The target was a DUF3253 domain-containing protein from leotiomyceta: MPTPQNPLHTHLIRLLDARAYPKTICPSEVARALSASELQALDASEWRDVMPAIREAVWEMRDRGEVEIMQRGEVLGSEVGLEDVRGPIRVRLVRGNES

The starting binder was a 126-residue nanobody (VHH): AVQLQASGGGFVQPGGSLRLSCAASGFTFSFRAMGWFRQAPGKEREFVSAISAVMGFTYYADSVKGRFTISRDNSKNTVYLQMNSLRAEDTATYYCAREKVGSGRYNSPPGGYDVWGQGTQVTVSS

The site was mostly helical. Target L8, L42, V50, A53, A57 and M61 offered nonpolar surface, alongside polar N6 and H9 and the acidic E56 and E60. The nanobody met it with all three of its binding loops, CDR1, CDR2 and CDR3. Residues are numbered sequentially along each chain, not by an antibody scheme.

All structures and binding effects described here were computed, not measured. At each step, a script made one edit to the current lead, the best design up to that point, and the variant was compared with it.

## Step 1: V54E

Upon V54E, the complex was predicted to form far less readily. V54, in CDR2, had rested against target L8, H9, A53 and A57, whereas the glutamate variant could not be placed reliably on the target. Burying a charge in this largely nonpolar patch was probably too costly. The starting design remained the current lead.

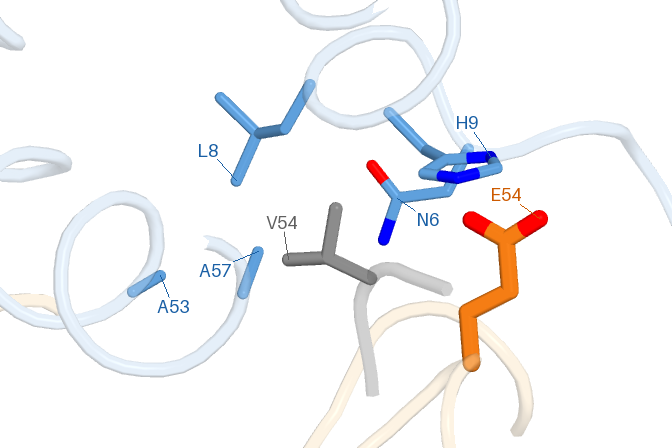
V54E, with the old side chain in gray, the new one in orange and target N6, L8, H9, A53 and A57 in blue. The close-ups each come from a single predicted structure, whose polar contacts are dashed; the discussion ignores those that don't recur across predictions.

## Step 2: T28P

Introduced into this binder, T28P was a predicted improvement for binding. In CDR1, threonine had only grazed target L42 and D43. Proline packed against D43, and elsewhere binder Y59 gained a hydrogen bond to target E60. Either change may have helped, and the variant became the current lead.

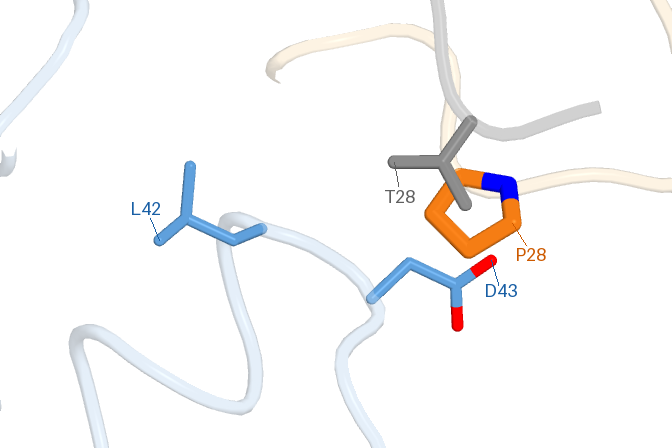
T28P beside target L42 and D43.

## Step 3: M55D

Taken on its own, M55D appeared in the model to disfavor binding strongly, and it was dropped. The CDR2 methionine had lain across target H9, A57 and M61, and with aspartate no convincing bound arrangement emerged. A short, charged side chain was presumably a poor substitute for a long, flexible, nonpolar one on this surface.

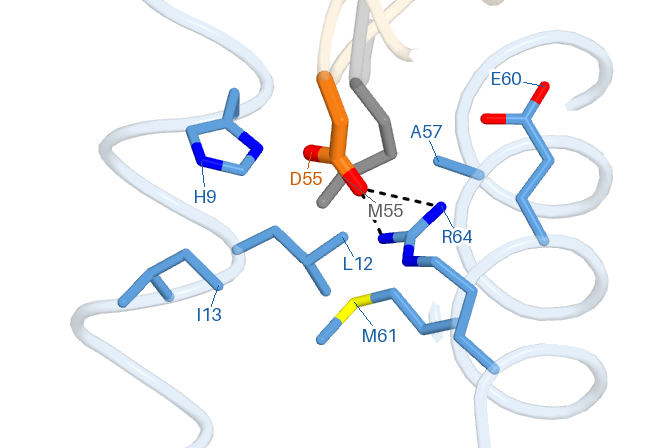
M55D with target H9, A57, E60 and M61.

## Step 4: G56R

By prediction, G56R left the binder holding the target far less tightly. G56, in CDR2, had made no lasting target contact, yet arginine left the binding mode uncertain. Lost contacts could not explain this, but the loop may have needed glycine's small size or backbone freedom. Glycine stayed.

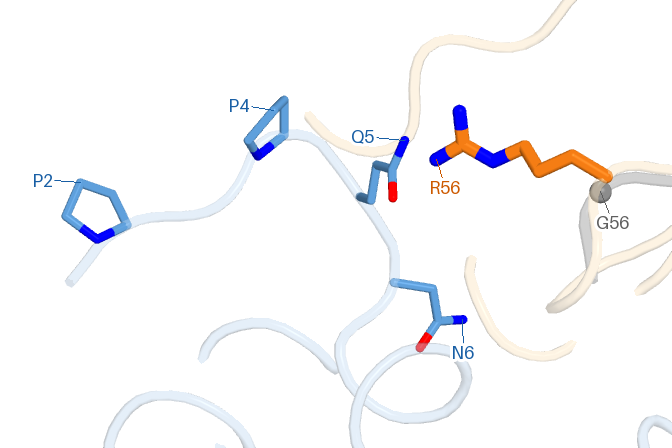
G56R near target P2, P4, Q5 and N6.

## Step 5: P28N

The computed effect of P28N on binding was negative, so proline was kept. Asparagine replaced the packing on target D43 with hydrogen bonding to the backbone of L42 and D43. Meanwhile, binder Y59 lost its bond to target E60, and binder V101 its packing on target P52. These losses may have outweighed the local gain.

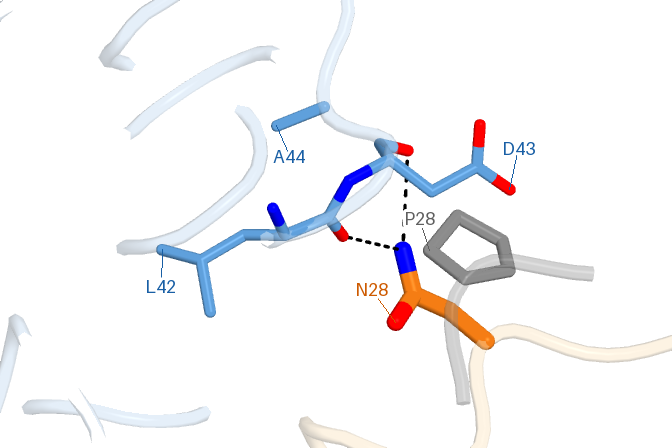
P28N beside target L42, D43 and A44.

## Step 6: F31I

The modelled interaction between the target and the F31I variant benefited. In CDR1, phenylalanine had touched target L42, V50 and A53, and isoleucine kept L42 and A53. The smaller, branched side chain may have fitted this nonpolar patch more comfortably, although the contacts alone did not show why. The current lead became T28P/F31I.

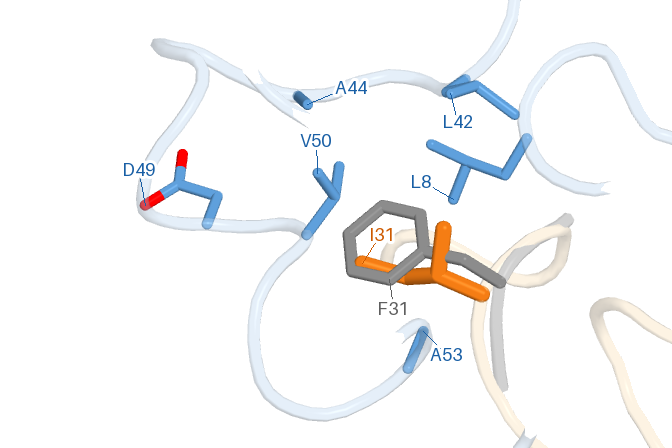
F31I with target L8, L42, V50 and A53.

## Step 7: A53M

Upon A53M in the binder's CDR2, the complex was expected to form much less readily. In the current lead, alanine had only brushed target N6. Methionine made a backbone hydrogen bond to N6 and packed against target A53 and E56, while binder Y106 gained a hydrogen bond to E56. These added contacts did not explain the result, though the larger side chain may have crowded the interface. The edit was discarded.

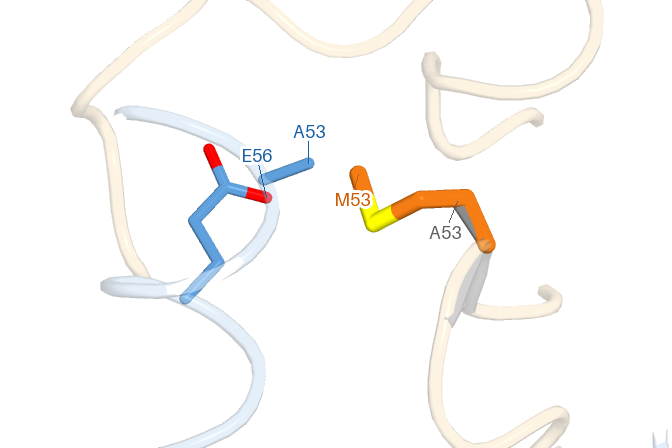
Binder A53M beside target A53 and E56.

## Step 8: R105Y

Introduced into CDR3, R105Y was a neutral change for predicted binding. Arginine had made only glancing contact with target E83, and tyrosine found no steady partner. The opposite charges had apparently contributed little, and the current lead was unchanged.

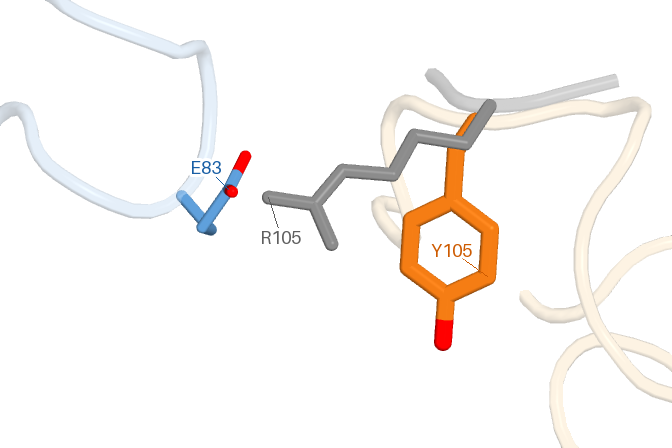
R105Y near target E83.

## Step 9: V54N

On its own, V54N appeared to disfavor modelled binding heavily. Valine's packing against target L8, H9, A53 and A57 gave way to a complex with no dependable geometry. Asparagine is uncharged and close to valine in size, so this result and V54E together suggested that the patch disfavored polar groups, charged or not. Valine stayed.

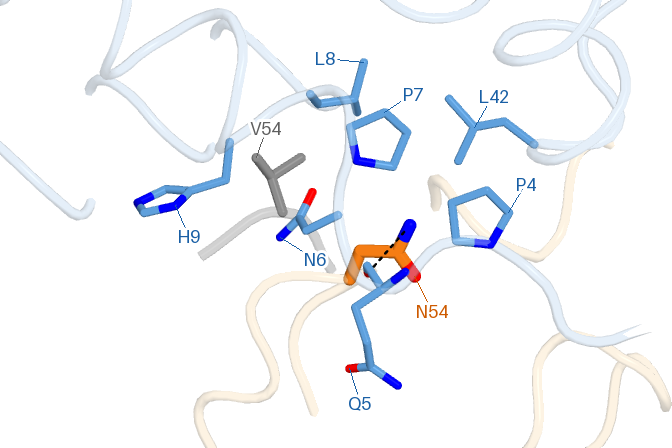
V54N with target N6, L8, H9 and L42.

## Step 10: F57Q

F57Q probably left the binder holding the target about as tightly, according to the prediction. The CDR2 ring had rested on target E60 and R64, which glutamine scarcely reached, while binder M55 gained packing on E60. Either the ring mattered little or methionine compensated. The edit was not carried forward.

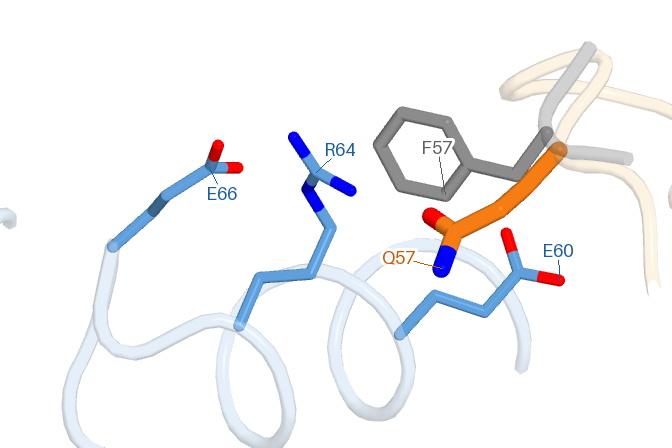
F57Q beside target E60, R64 and E66.

## Step 11: G102Y

The predicted effect of G102Y on binding was neutral. In CDR3, glycine's backbone hydrogen bond to target E56 was exchanged for tyrosine packing against target P52, and binder I31 lost contact with target A53. Gains and losses may have cancelled, and glycine was retained.

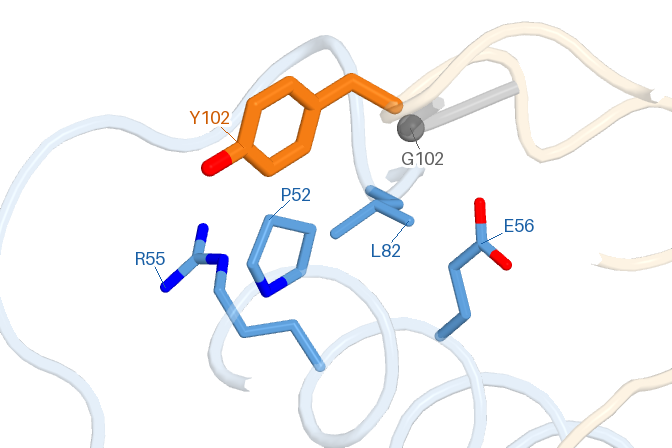
G102Y with target P52, R55, E56 and L82.

## Step 12: S30Y

The computed interaction between the target and the S30Y variant suffered. At this CDR1 position, both residues made a backbone hydrogen bond to target N6 and lay against target L42, so the contacts offered no explanation. The bulky ring may have been harder to accommodate. Serine stayed.

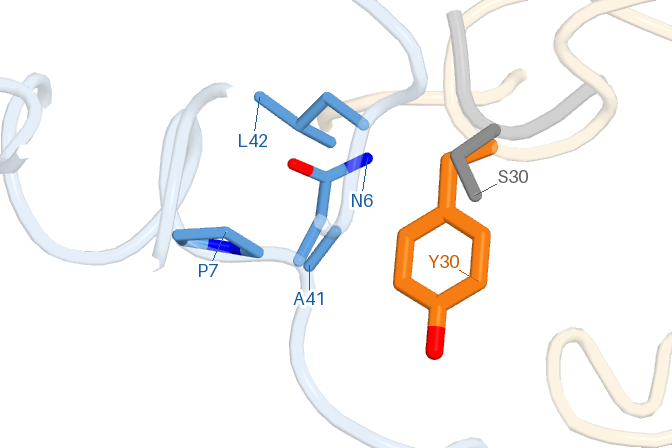
S30Y near target N6, P7, A41 and L42.

## Step 13: G102L

Upon G102L, the complex was predicted to form about as readily as before. Leucine gave up the backbone hydrogen bond to target E56 and only skimmed target E56, L82 and E83. As with G102Y, that bond seemed dispensable. The current lead remained T28P/F31I.

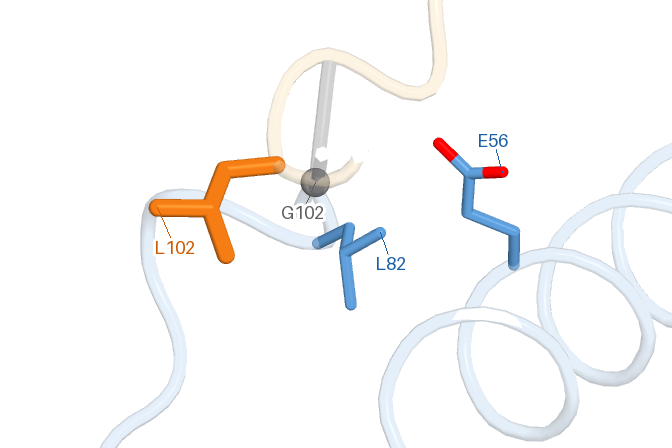
G102L beside target E56 and L82.

## Step 14: P28T

Introduced into the current lead, the reversion P28T was a setback for predicted binding. Threonine packed against target D43 and hydrogen-bonded to its backbone, but binder I31 lost its packing on target L42. The cost may therefore have arisen further along CDR1. The result agreed with step 2, and proline was kept.

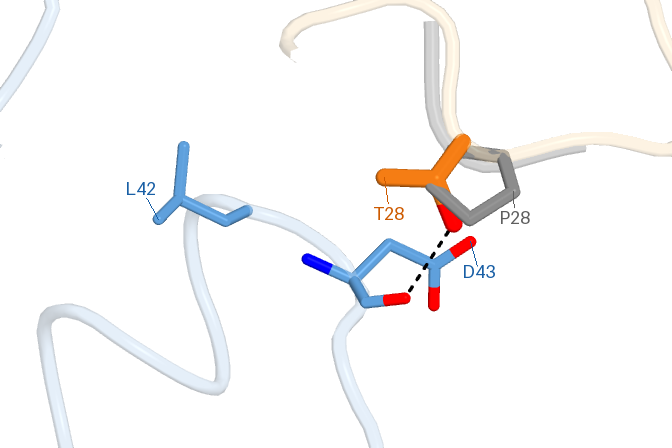
P28T with target L42 and D43.

## Step 15: E99Y

Taken alone, E99Y appeared to favor binding in the model. The CDR3 glutamate had held a negative charge close to target E56, whereas tyrosine packed against that residue. Binder Y106 also gained a hydrogen bond to E56, although binder G102 lost its own and I31 lost contact with target A53. Relief of charge repulsion was a likely cause, but it could not be separated from the new contacts. The current lead became T28P/F31I/E99Y.

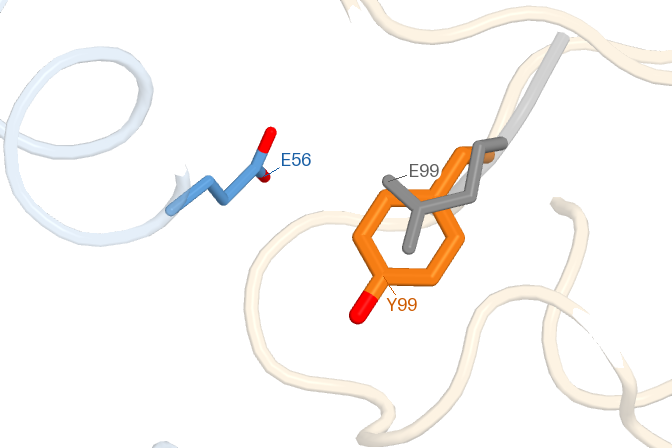
E99Y beside target E56.

## Step 16: Y59H

Y59H was expected to leave the binder holding the target less tightly. The CDR2 tyrosine had hydrogen-bonded to target E60, which the shorter histidine hardly touched. Binder Y106 gained a bond to E60, apparently without making up the loss. The reach of the hydroxyl probably mattered, and Y59 stayed.

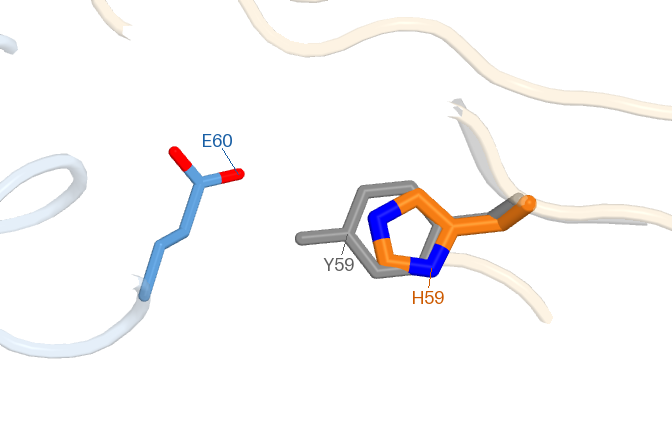
Y59H beside target E60.

## Step 17: V101G

The effect of V101G on computed binding was neutral. Removing this CDR3 side chain gave up packing on target P52 and left only a faint contact with target E56. Binder G102 regained its backbone hydrogen bond to E56, perhaps offsetting a small loss. The edit was not adopted.

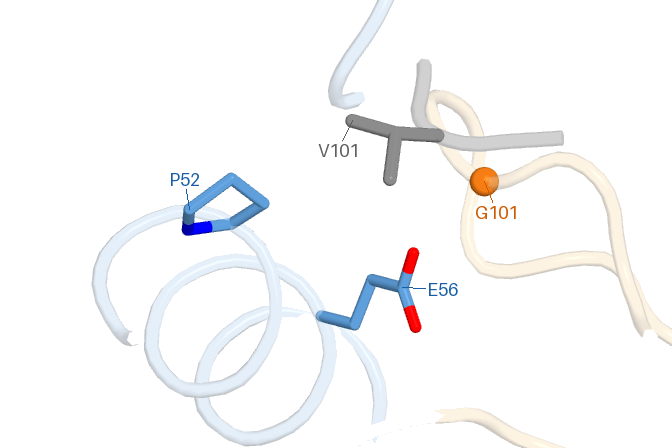
V101G with target P52 and E56.

## Step 18: P28S

The predicted interaction between the target and the P28S variant was essentially unaffected, and proline stayed. Serine kept the packing on target D43 and added a hydrogen bond to its backbone. Threonine had made the same contacts in an earlier lead and fared worse, but serine did not disturb binder I31. Proline's rigid ring thus seemed not to be essential.

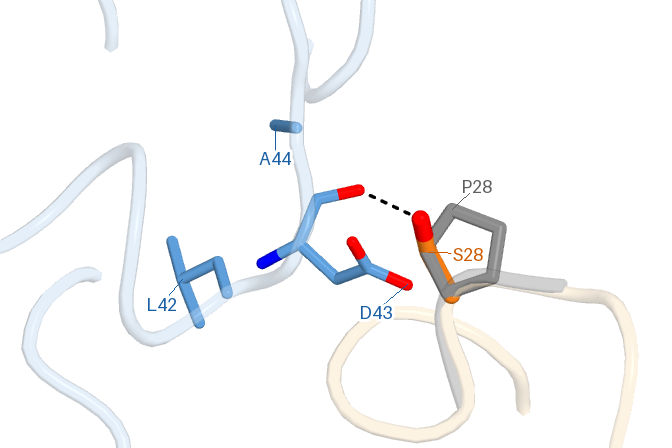
P28S beside target L42, D43 and A44.

## The final design and the target's preferences

The best design of the series was T28P/F31I/E99Y, which had a confidently modelled interface and was predicted to bind far better than the start.

Its sequence was: AVQLQASGGGFVQPGGSLRLSCAASGFPFSIRAMGWFRQAPGKEREFVSAISAVMGFTYYADSVKGRFTISRDNSKNTVYLQMNSLRAEDTATYYCARYKVGSGRYNSPPGGYDVWGQGTQVTVSS

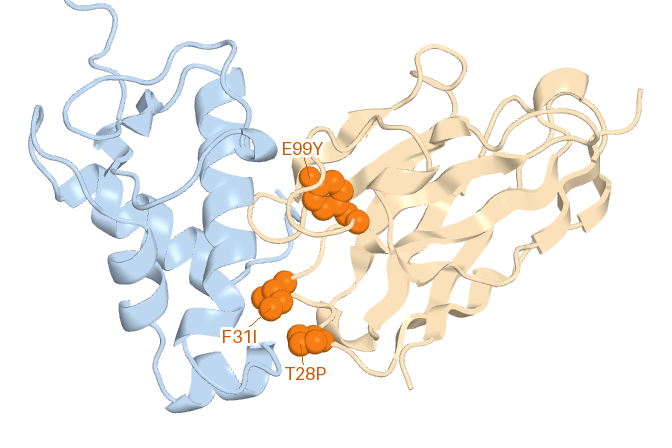
The whole final complex, with the target in pale blue, the binder in pale orange and the side chains of T28P/F31I/E99Y as orange spheres.

The predictions favored a nonpolar core supplied by CDR2, with binder V54 against target L8, H9, A53 and A57, and binder M55 reaching across to target M61. Beside these, they favored small residues at binder positions 53 and 56. In CDR1, they preferred isoleucine to phenylalanine at 31, against target L42 and V50, serine to tyrosine at 30, and proline or serine at 28, against target D43.

Around the target's acidic E56 and E60, the predictions favored uncharged side chains able to pack or donate hydrogen bonds, notably binder Y99 and Y59. Binder S52 and Y106 also formed hydrogen bonds there but were never varied. Binder positions 57, 101, 102 and 105 tolerated the substitutions tried.

The features to avoid in the binder, by these predictions, were polar or charged residues at 54, an acid at 55 or 99, bulk at 30, 53 or 56, and a side chain at 59 too short to bond with target E60.